Side-chain swaps in a nanobody against an NAD(P)H-dependent oxidoreductase

Target, an NAD(P)H-dependent oxidoreductase from Actinomycetes: MAHISTAHLTEHTEEQAAAAALRGELIDEFVNASAYLYTVPMYNLTMPSVFKAWLDQIVVVGRTVRPAPAAGRPAVLISARGGSYGPEAPYHGFDYVVPTLEAILGRAELLSLDVATVVPELTLAPHTASMAPLLPKHAASMAEAHDRARYLATALTKVAA

Starting nanobody, numbered sequentially along the chain: EVQLQASGGGLVQAGGSLRLSCAASGRTFSIYHMAWFRQAPGKEREFVTAIRLDNGRTSYTDSVKGRFTISRDNAKNTVYLEMNSLKPEDTAVYYCATVPSFLIDRVTEPSDYNYWGQGTQVTVSS

Co-folded model of the target and the binder:
């Protein structure tokens, strides 16, 4: 076999090095920030797959957890959803975005951020005729989300100062 | 990891006034709700008042409406309870409490609150 390609092996090694460099950049970006804003809509009861892929890159024992160099830093998690998941909703208990991310981002043994959440609900109601009776609840949810976001922006200015 | 320090209690005659303070420290970014509960000797802990830190909305138990005022100073992470026209029935240990941001649905239920202060004694003599 006079022409076994070493370029293929070199190409795989170069791809592995590029992936490690990208992961290192994502970790450095996370560690160097003083505050965080994540917009994570609910898709099929859980987070978008691209957000999970990012989490999997930055949650690293020895770099971002145990020790957690970002511990105590403020984070805002905004999670919009088409439906409703609060205590009065038929799907209460089926939000697997906010509890999951509060754990990963916020628990002392994990990333240990100080996580505040904003949860605009019923975002499908303006576009869904059968949800027209829910338009007042959607409007109320959006108003509360905007109030919450304004409060958190002010609180971030105090912490960052 | 929120610590609450309640203060301002004391002995006062009926009709008098007191101002309680509850200062939060530690991980204060995520707290939404501050509440006061009270417990008289031999009685269960009962809801008094609460304030939402994000929008200032308040709620009061019926027996204190018009006499008690809750307020916030978000710059100091502190909530105040101004108690006027005090009655002997207001005698209790007053506790402040708070909860992480996402969990606040039942303002009056002690079991929904994760962090509690040590309490401050209010005694109203007749």

Nothing was measured in the laboratory; all structures and effects on binding are model predictions.

1. The first candidate carried P100K in the binder's CDR3, where the proline had no stable contact with the target. The predicted effect was stronger binding. K100 formed a salt bridge with D114 on a target strand, while binder S30 gave up its backbone hydrogen bond to D114 and settled against target A116. Pairing a long, positive side chain with this aspartate probably accounted for the gain. The candidate became the working design.

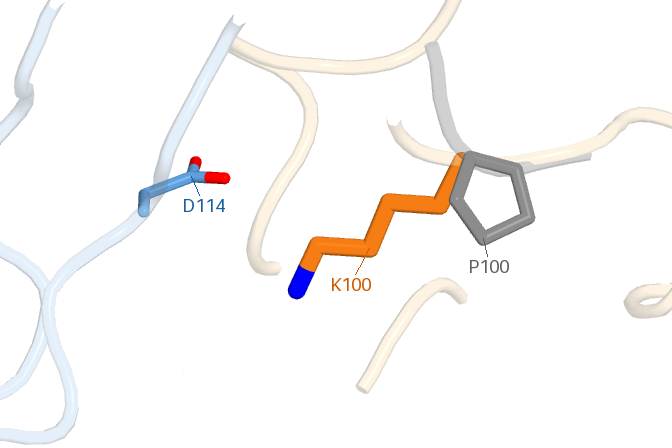
P100K and target D114, with the old side chain gray, the new one orange and target residues blue. Only one of the repeated predictions is pictured each time, with dashes for its possible hydrogen bonds; only those that persist from model to model count as bonds in the text.

2. L53Y replaced a CDR2 leucine that lay against Y151 on a target helix. In its presence, predicted binding appeared greatly diminished. The model could not place the binder with confidence, so no new contacts could be assigned. A larger, more rigid ring may have fitted poorly against the helix. The swap was discarded.

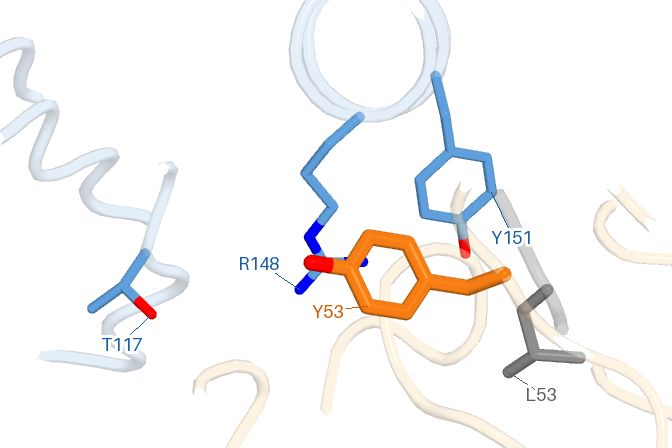
L53Y overlaid on the earlier pose, with target T117, R148 and Y151.

3. R27Y/S30A changed two CDR1 residues. R27 had hydrogen-bonded to target S112, including its backbone, and rested on D114; S30 had hydrogen-bonded to D114 and lain along target D114, V115 and A116. The pair was predicted to weaken the interaction severely, and no reliable pose emerged. Both swaps removed hydrogen-bonding groups near the same acidic residue, but their effects could not be separated. Neither was kept.

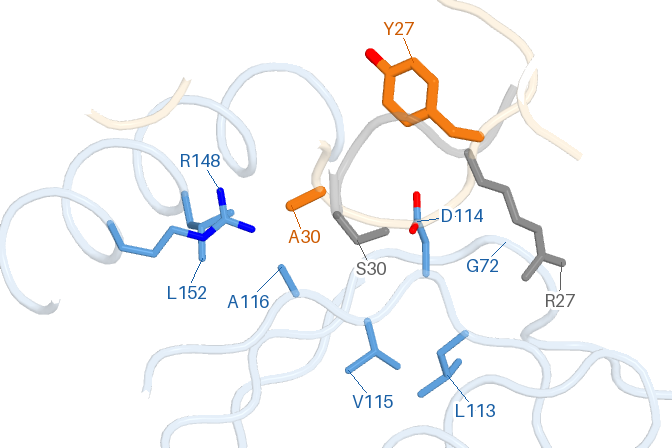
R27Y/S30A overlaid on the earlier pose, with target residues including L113, D114, V115 and A116.

4. R27Y/I31Y combined the same replacement of the arginine beside target S112 and D114 with a swap at CDR1 residue I31, which only grazed target R148. Introduced into this binder, the pair was a major setback for predicted binding. The pose was again uncertain. The shared R27Y swap suggested a need for arginine's charge and hydrogen bond donors, although it was never tested alone. The working design was unchanged.

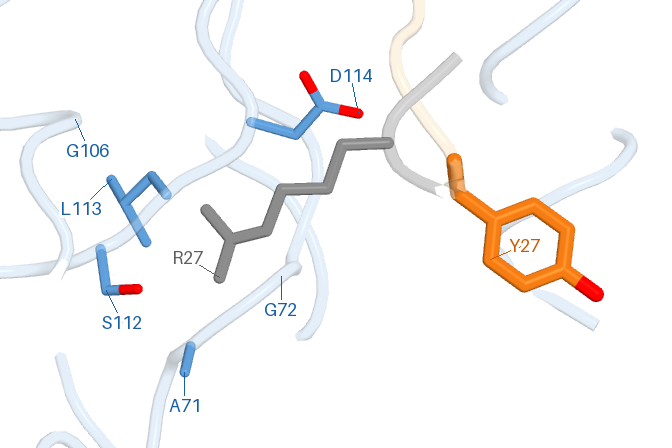
R27Y overlaid on the earlier pose, with target residues including S112, L113 and D114.

5. L103Y/D112Y put tyrosines at two CDR3 positions that had lacked lasting contact with the target. Introducing them increased the predicted affinity. Y103 lay against the target loop of Y85, G86 and P87 and hydrogen-bonded to target E121, whereas binder Y112 remained out of contact. Binder N55 also gained a hydrogen bond to target D147. The contacts pointed to Y103, whose flat ring and hydroxyl suited a loop beside a carboxylate, but this candidate did not isolate it. Both swaps entered the working design.

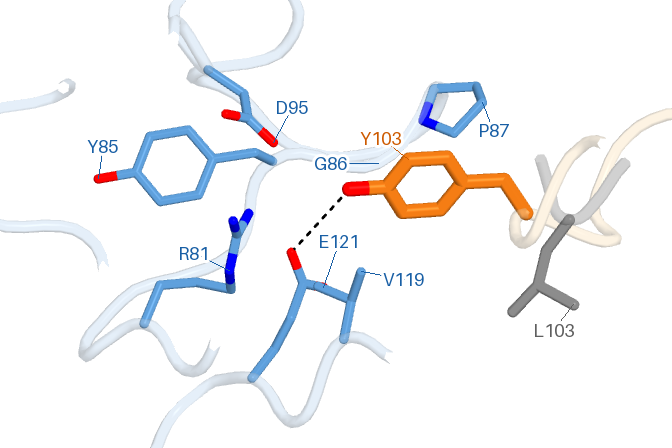
L103Y with target residues including Y85, G86, P87 and E121.

6. Y103A/R106Y removed the tyrosine contacting the target's Y85–P87 loop and E121, and replaced a CDR3 arginine that brushed target P87. The computed effect was weaker binding. A103 retained only a marginal contact with P87, and Y106 rested on that proline. A ring at binder position 106 apparently did not substitute for one at 103, though either swap could have contributed to the loss. The pair was dropped.

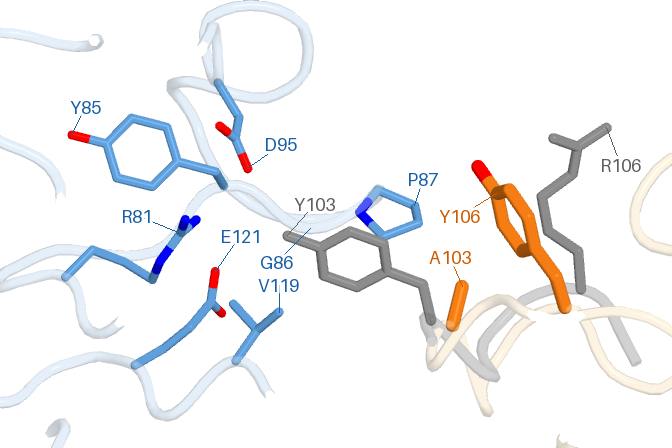
Y103A/R106Y with target residues including Y85, G86, P87 and E121.

7. I31F enlarged the CDR1 residue that lightly touched target R148. With this swap, modelled binding appeared diminished. F31 hydrogen-bonded to R148 through its backbone, and binder R106 moved against target P87, but the new ring found no surface to pack on. These contacts did not explain the decline. I31 was retained.

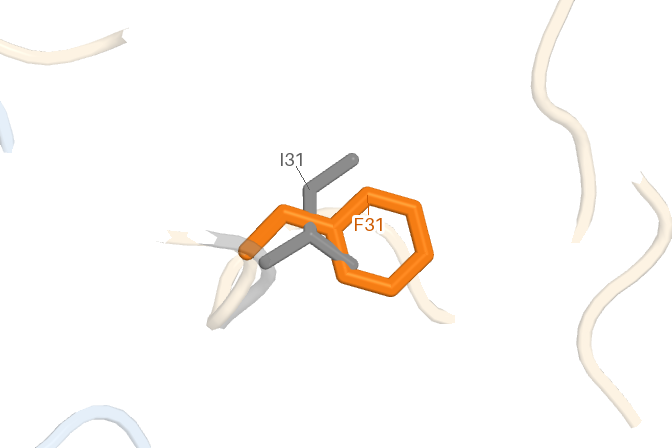
I31F, with no target residue near enough to be drawn.

8. I104G removed a CDR3 side chain that had only slight contact with target E144. The swap was predicted to leave the interaction essentially alone. G104 skimmed target P87, and binder Y103 exchanged its hydrogen bond to target E121 for one to D95. Hydrogen bonds from binder S30 to target R148 and from binder N55 to target D147 also disappeared. The isoleucine therefore seemed to contribute little, and these polar contacts appeared replaceable. The working design kept I104.

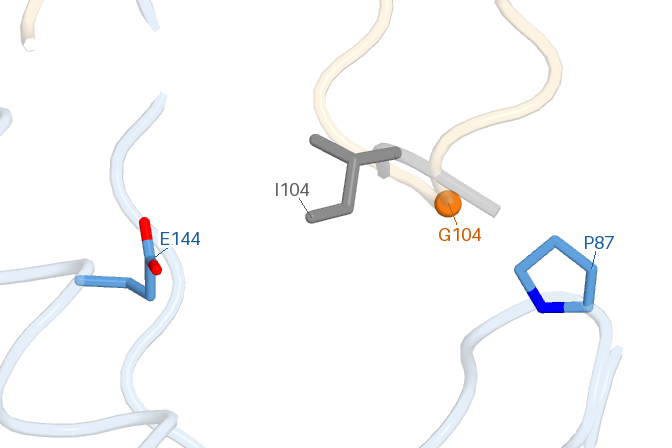
I104G with target P87 and E144.

9. F29Y/Y103I altered two aromatic residues of the binder. F29, in CDR1, occupied a largely hydrophobic patch between target strands (P74, V76, D114, A116) and a helix (L152, A155, L156), with its backbone hydrogen-bonded to D114. Y103 contacted the target's Y85–P87 loop and E121. Together, the swaps were a setback for predicted binding. Y29 preserved the phenylalanine's contacts and added a hydrogen bond to the L152 backbone, while I103 kept only P87. The reduced loop contact was a plausible cause, though a cost of burying the Y29 hydroxyl could not be excluded. Neither swap was adopted.

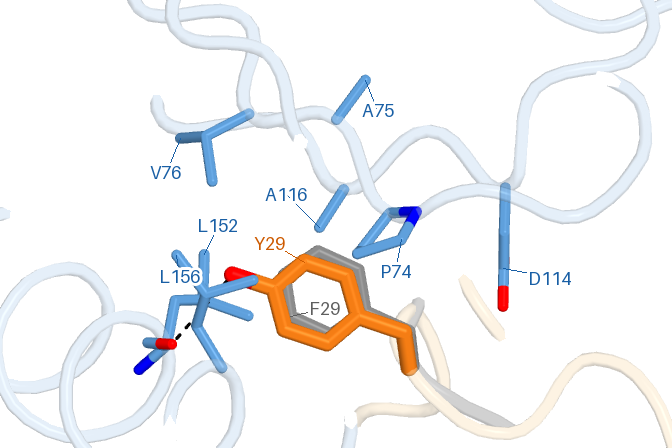
F29Y with target residues including P74, V76, A116, L152 and L156.

10. S30G removed a CDR1 side chain that hydrogen-bonded to target D114 and touched A116; the serine's backbone had also bonded to target R148. Introducing the swap increased the computed affinity. G30 itself made only faint contact with target A116 and L152, but its neighbors gained: F29 reached target A75, the I31 backbone hydrogen-bonded to target Y151, and Y32 bonded to the backbone of target T117. Glycine's small size and backbone freedom probably let CDR1 seat more closely between strand and helix. This became the working design.

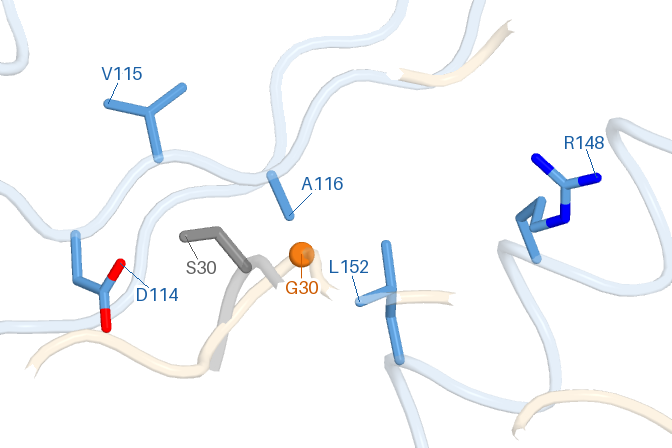
S30G with target D114, V115, A116, R148 and L152.

11. Y32R/N55D introduced charges into CDR1 and CDR2. Y32 had bonded to the target T117 backbone and lain against R148, Y151 and L152, and N55 had hydrogen-bonded to target D147. The predicted binding was neither clearly stronger nor weaker. R32 sat against the similarly charged R148, and D55 likewise approached D147. Elsewhere, binder R52 moved away from target R148, binder F102 reached target E102, and binder Y103 reached target V119. These adjustments may have offset the new repulsions. The pair was not carried forward.

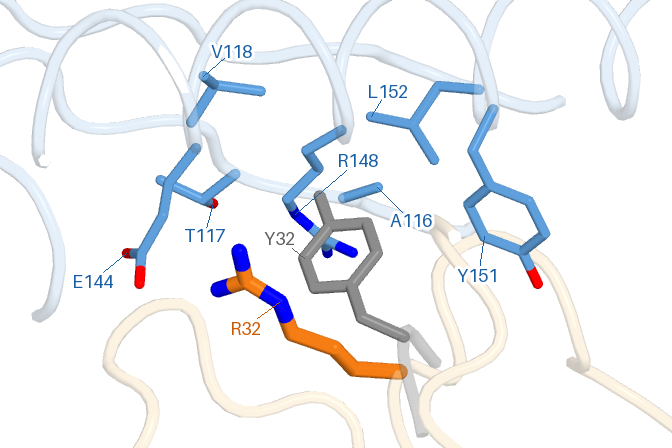
Y32R with target residues including T117, R148, Y151 and L152.

12. Y103V replaced the CDR3 tyrosine, which in the working design rested on target G86, P87 and E121 and hydrogen-bonded to E121. In its presence, predicted binding appeared sharply diminished. V103 made no persistent contact, and CDR1 lost the contacts with target A75, Y151 and T117 that had accompanied S30G. New hydrogen bonds to target R148 and E102 evidently did not compensate. This single swap showed the tyrosine's importance in the model, with valine probably too short to reach the loop. It was discarded.

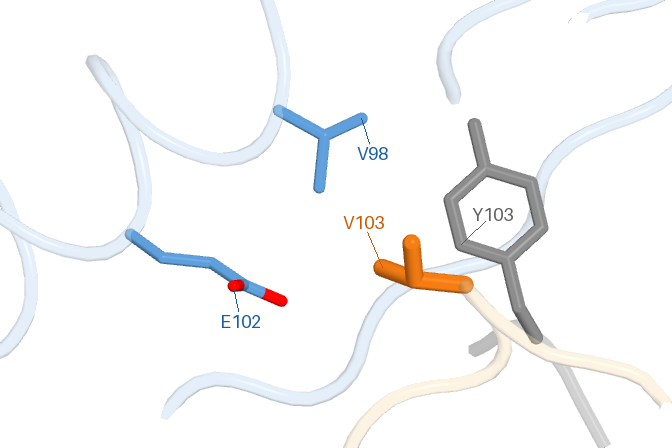
Y103V, with the earlier binder overlaid on the new pose, and target V98 and E102.

13. Y103R placed a long, positive side chain at the same position, where tyrosine met target G86, P87 and E121. The swap was predicted to weaken the interaction. R103 neither paired with E121 nor found another steady partner, and the pose shifted. Binder R52 gained a salt bridge with target D147, but F29 lost target A75, and Y32 lost target T117 and L152. Length and complementary charge seemed unable to replace the ring's packing. Y103 was retained.

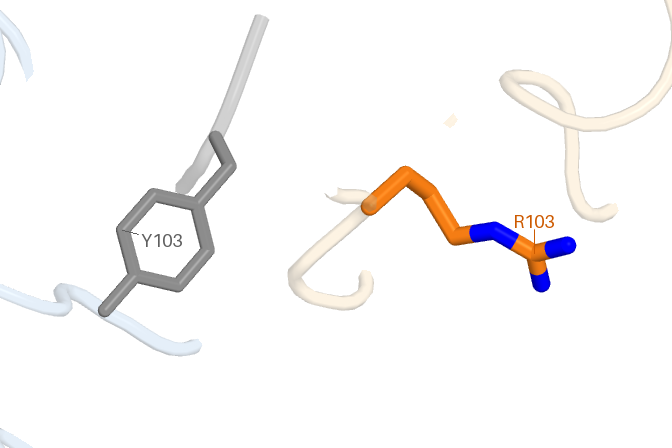
Y103R, with the earlier binder overlaid on the new pose and no target residue near enough to be drawn.

14. L53K/F102L changed the CDR2 leucine on target Y151 and a CDR3 phenylalanine that covered target T117 and V119 and bonded to R148 through its backbone. The pair was a setback for modelled binding. K53 and L102 kept the packing partners of their predecessors, but the backbone bond to R148 was lost, as were CDR1 contacts with target A75 and Y151. A charge at 53 or a smaller surface at 102 could have loosened the fit. Neither swap was kept.

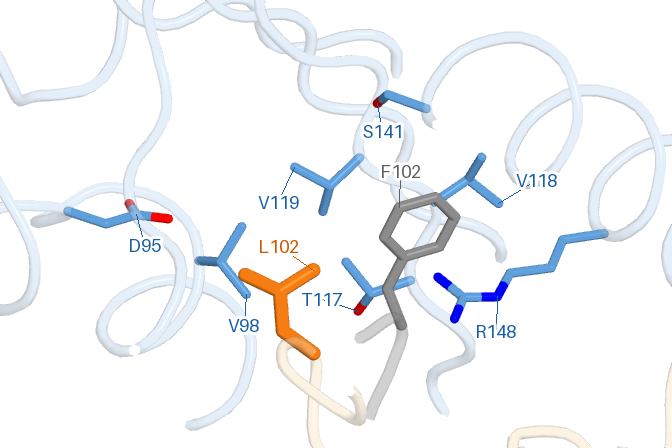
F102L with target residues including T117, V118, V119 and R148.

15. R106Y was tested alone, at a CDR3 position that now had no consistent contact with the target. Introducing it greatly decreased the predicted affinity. Y106 lay against target P87 and E88, and new hydrogen bonds formed to target V115, E144 and R148. However, binder F29 lost target A75, and Y32 lost target T117 and L152. The added packing may have pulled CDR1 out of position, although the contacts did not account for the size of the loss. The working design kept R106.

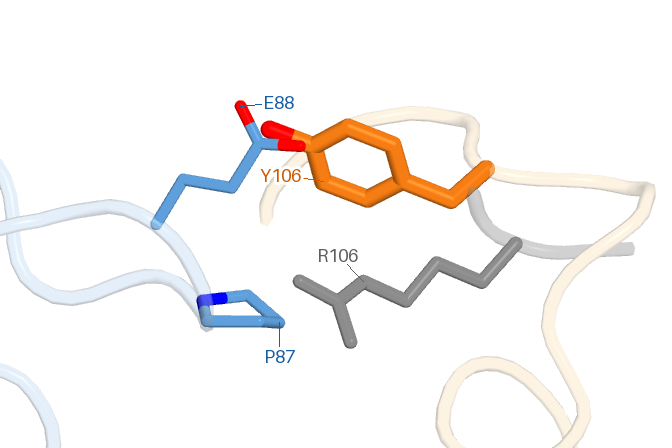
R106Y with target P87 and E88.

16. L53W/Y103L enlarged the CDR2 residue on target Y151 and restored the original leucine in place of the tyrosine on target G86, P87 and E121. The expected effect was much weaker binding. W53 scarcely reached Y151 despite its size, L103 had no stable contact, and CDR1 again lost contacts with target A75, Y151 and T117. The result agreed with earlier swaps at both positions and could not be assigned to either alone. Both were discarded.

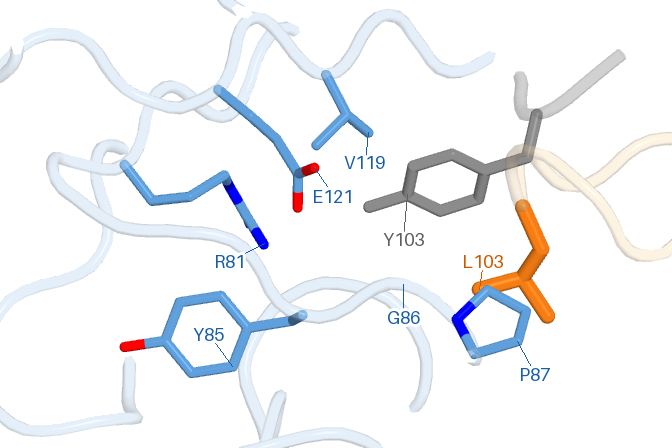
Y103L with target residues including G86, P87 and E121.

17. F29W enlarged the CDR1 ring that sat among target P74, A75, V76, D114, A116, L152, A155 and L156. In its presence, predicted binding appeared diminished. W29 kept most of this packing but lost A155 and the backbone hydrogen bond to D114, and the pose shifted. Binder I31 and Y32 lost their contacts with target Y151, and Y32 its bond to target T117, while binder R57 gained a salt bridge with target E144. Tryptophan was probably too bulky to occupy the patch without displacing its neighbors. F29 was retained.

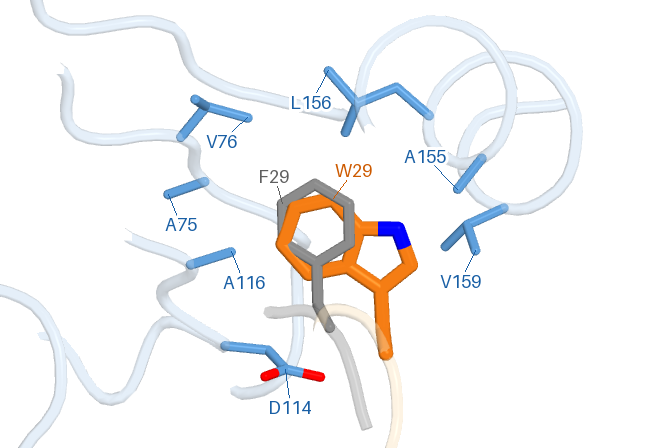
F29W with target residues including A75, V76, A116, A155 and L156.

The best design overall was candidate 10, carrying S30G/P100K/L103Y/D112Y. It had a confidently modelled interface and was predicted to bind far better than the starting nanobody.

Final sequence: EVQLQASGGGLVQAGGSLRLSCAASGRTFGIYHMAWFRQAPGKEREFVTAIRLDNGRTSYTDSVKGRFTISRDNAKNTVYLEMNSLKPEDTAVYYCATVKSFYIDRVTEPSYYNYWGQGTQVTVSS

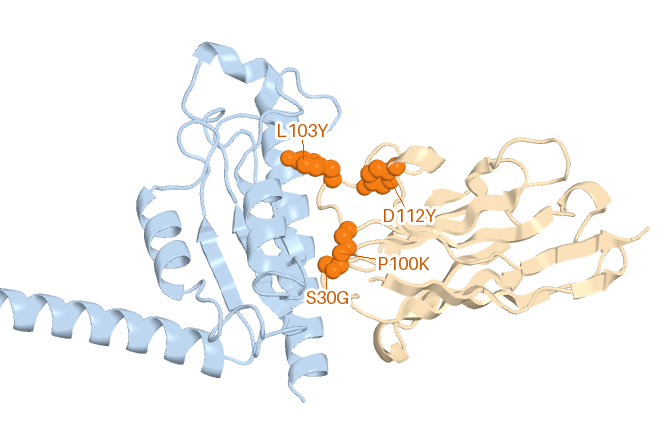
The final complex, with the target pale blue, the binder pale orange and side chains that differ from the start shown as orange spheres.

Against this target, the predictions favored a binder that held both the strand-and-helix surface and the G86–P87 loop. On the former, they favored phenylalanine at binder position 29 in the hydrophobic patch around target V76, A116, L152 and L156, with glycine at 30 apparently letting CDR1 settle. Target D114 was best served by positive residues, with K100 forming a salt bridge and R27 lying alongside while bonding to the adjacent loop. Leucine at 53 on target Y151 and phenylalanine at 102 on target T117 and V119 were not improved upon. At the G86–P87 loop and target E121, the predictions favored tyrosine at binder position 103 over every aliphatic or charged alternative tried; binder Y112 was carried along without evidence of a contribution of its own.

The predictions argued against extra aromatic bulk at binder positions 29, 31, 53 and 106 and, less directly, against replacing R27. Swaps at 104, and at 32 and 55 together, were tolerated without benefit. New contacts were a poor guide on their own, since several candidates gained them, disturbed the seating of CDR1 and were predicted to bind more weakly.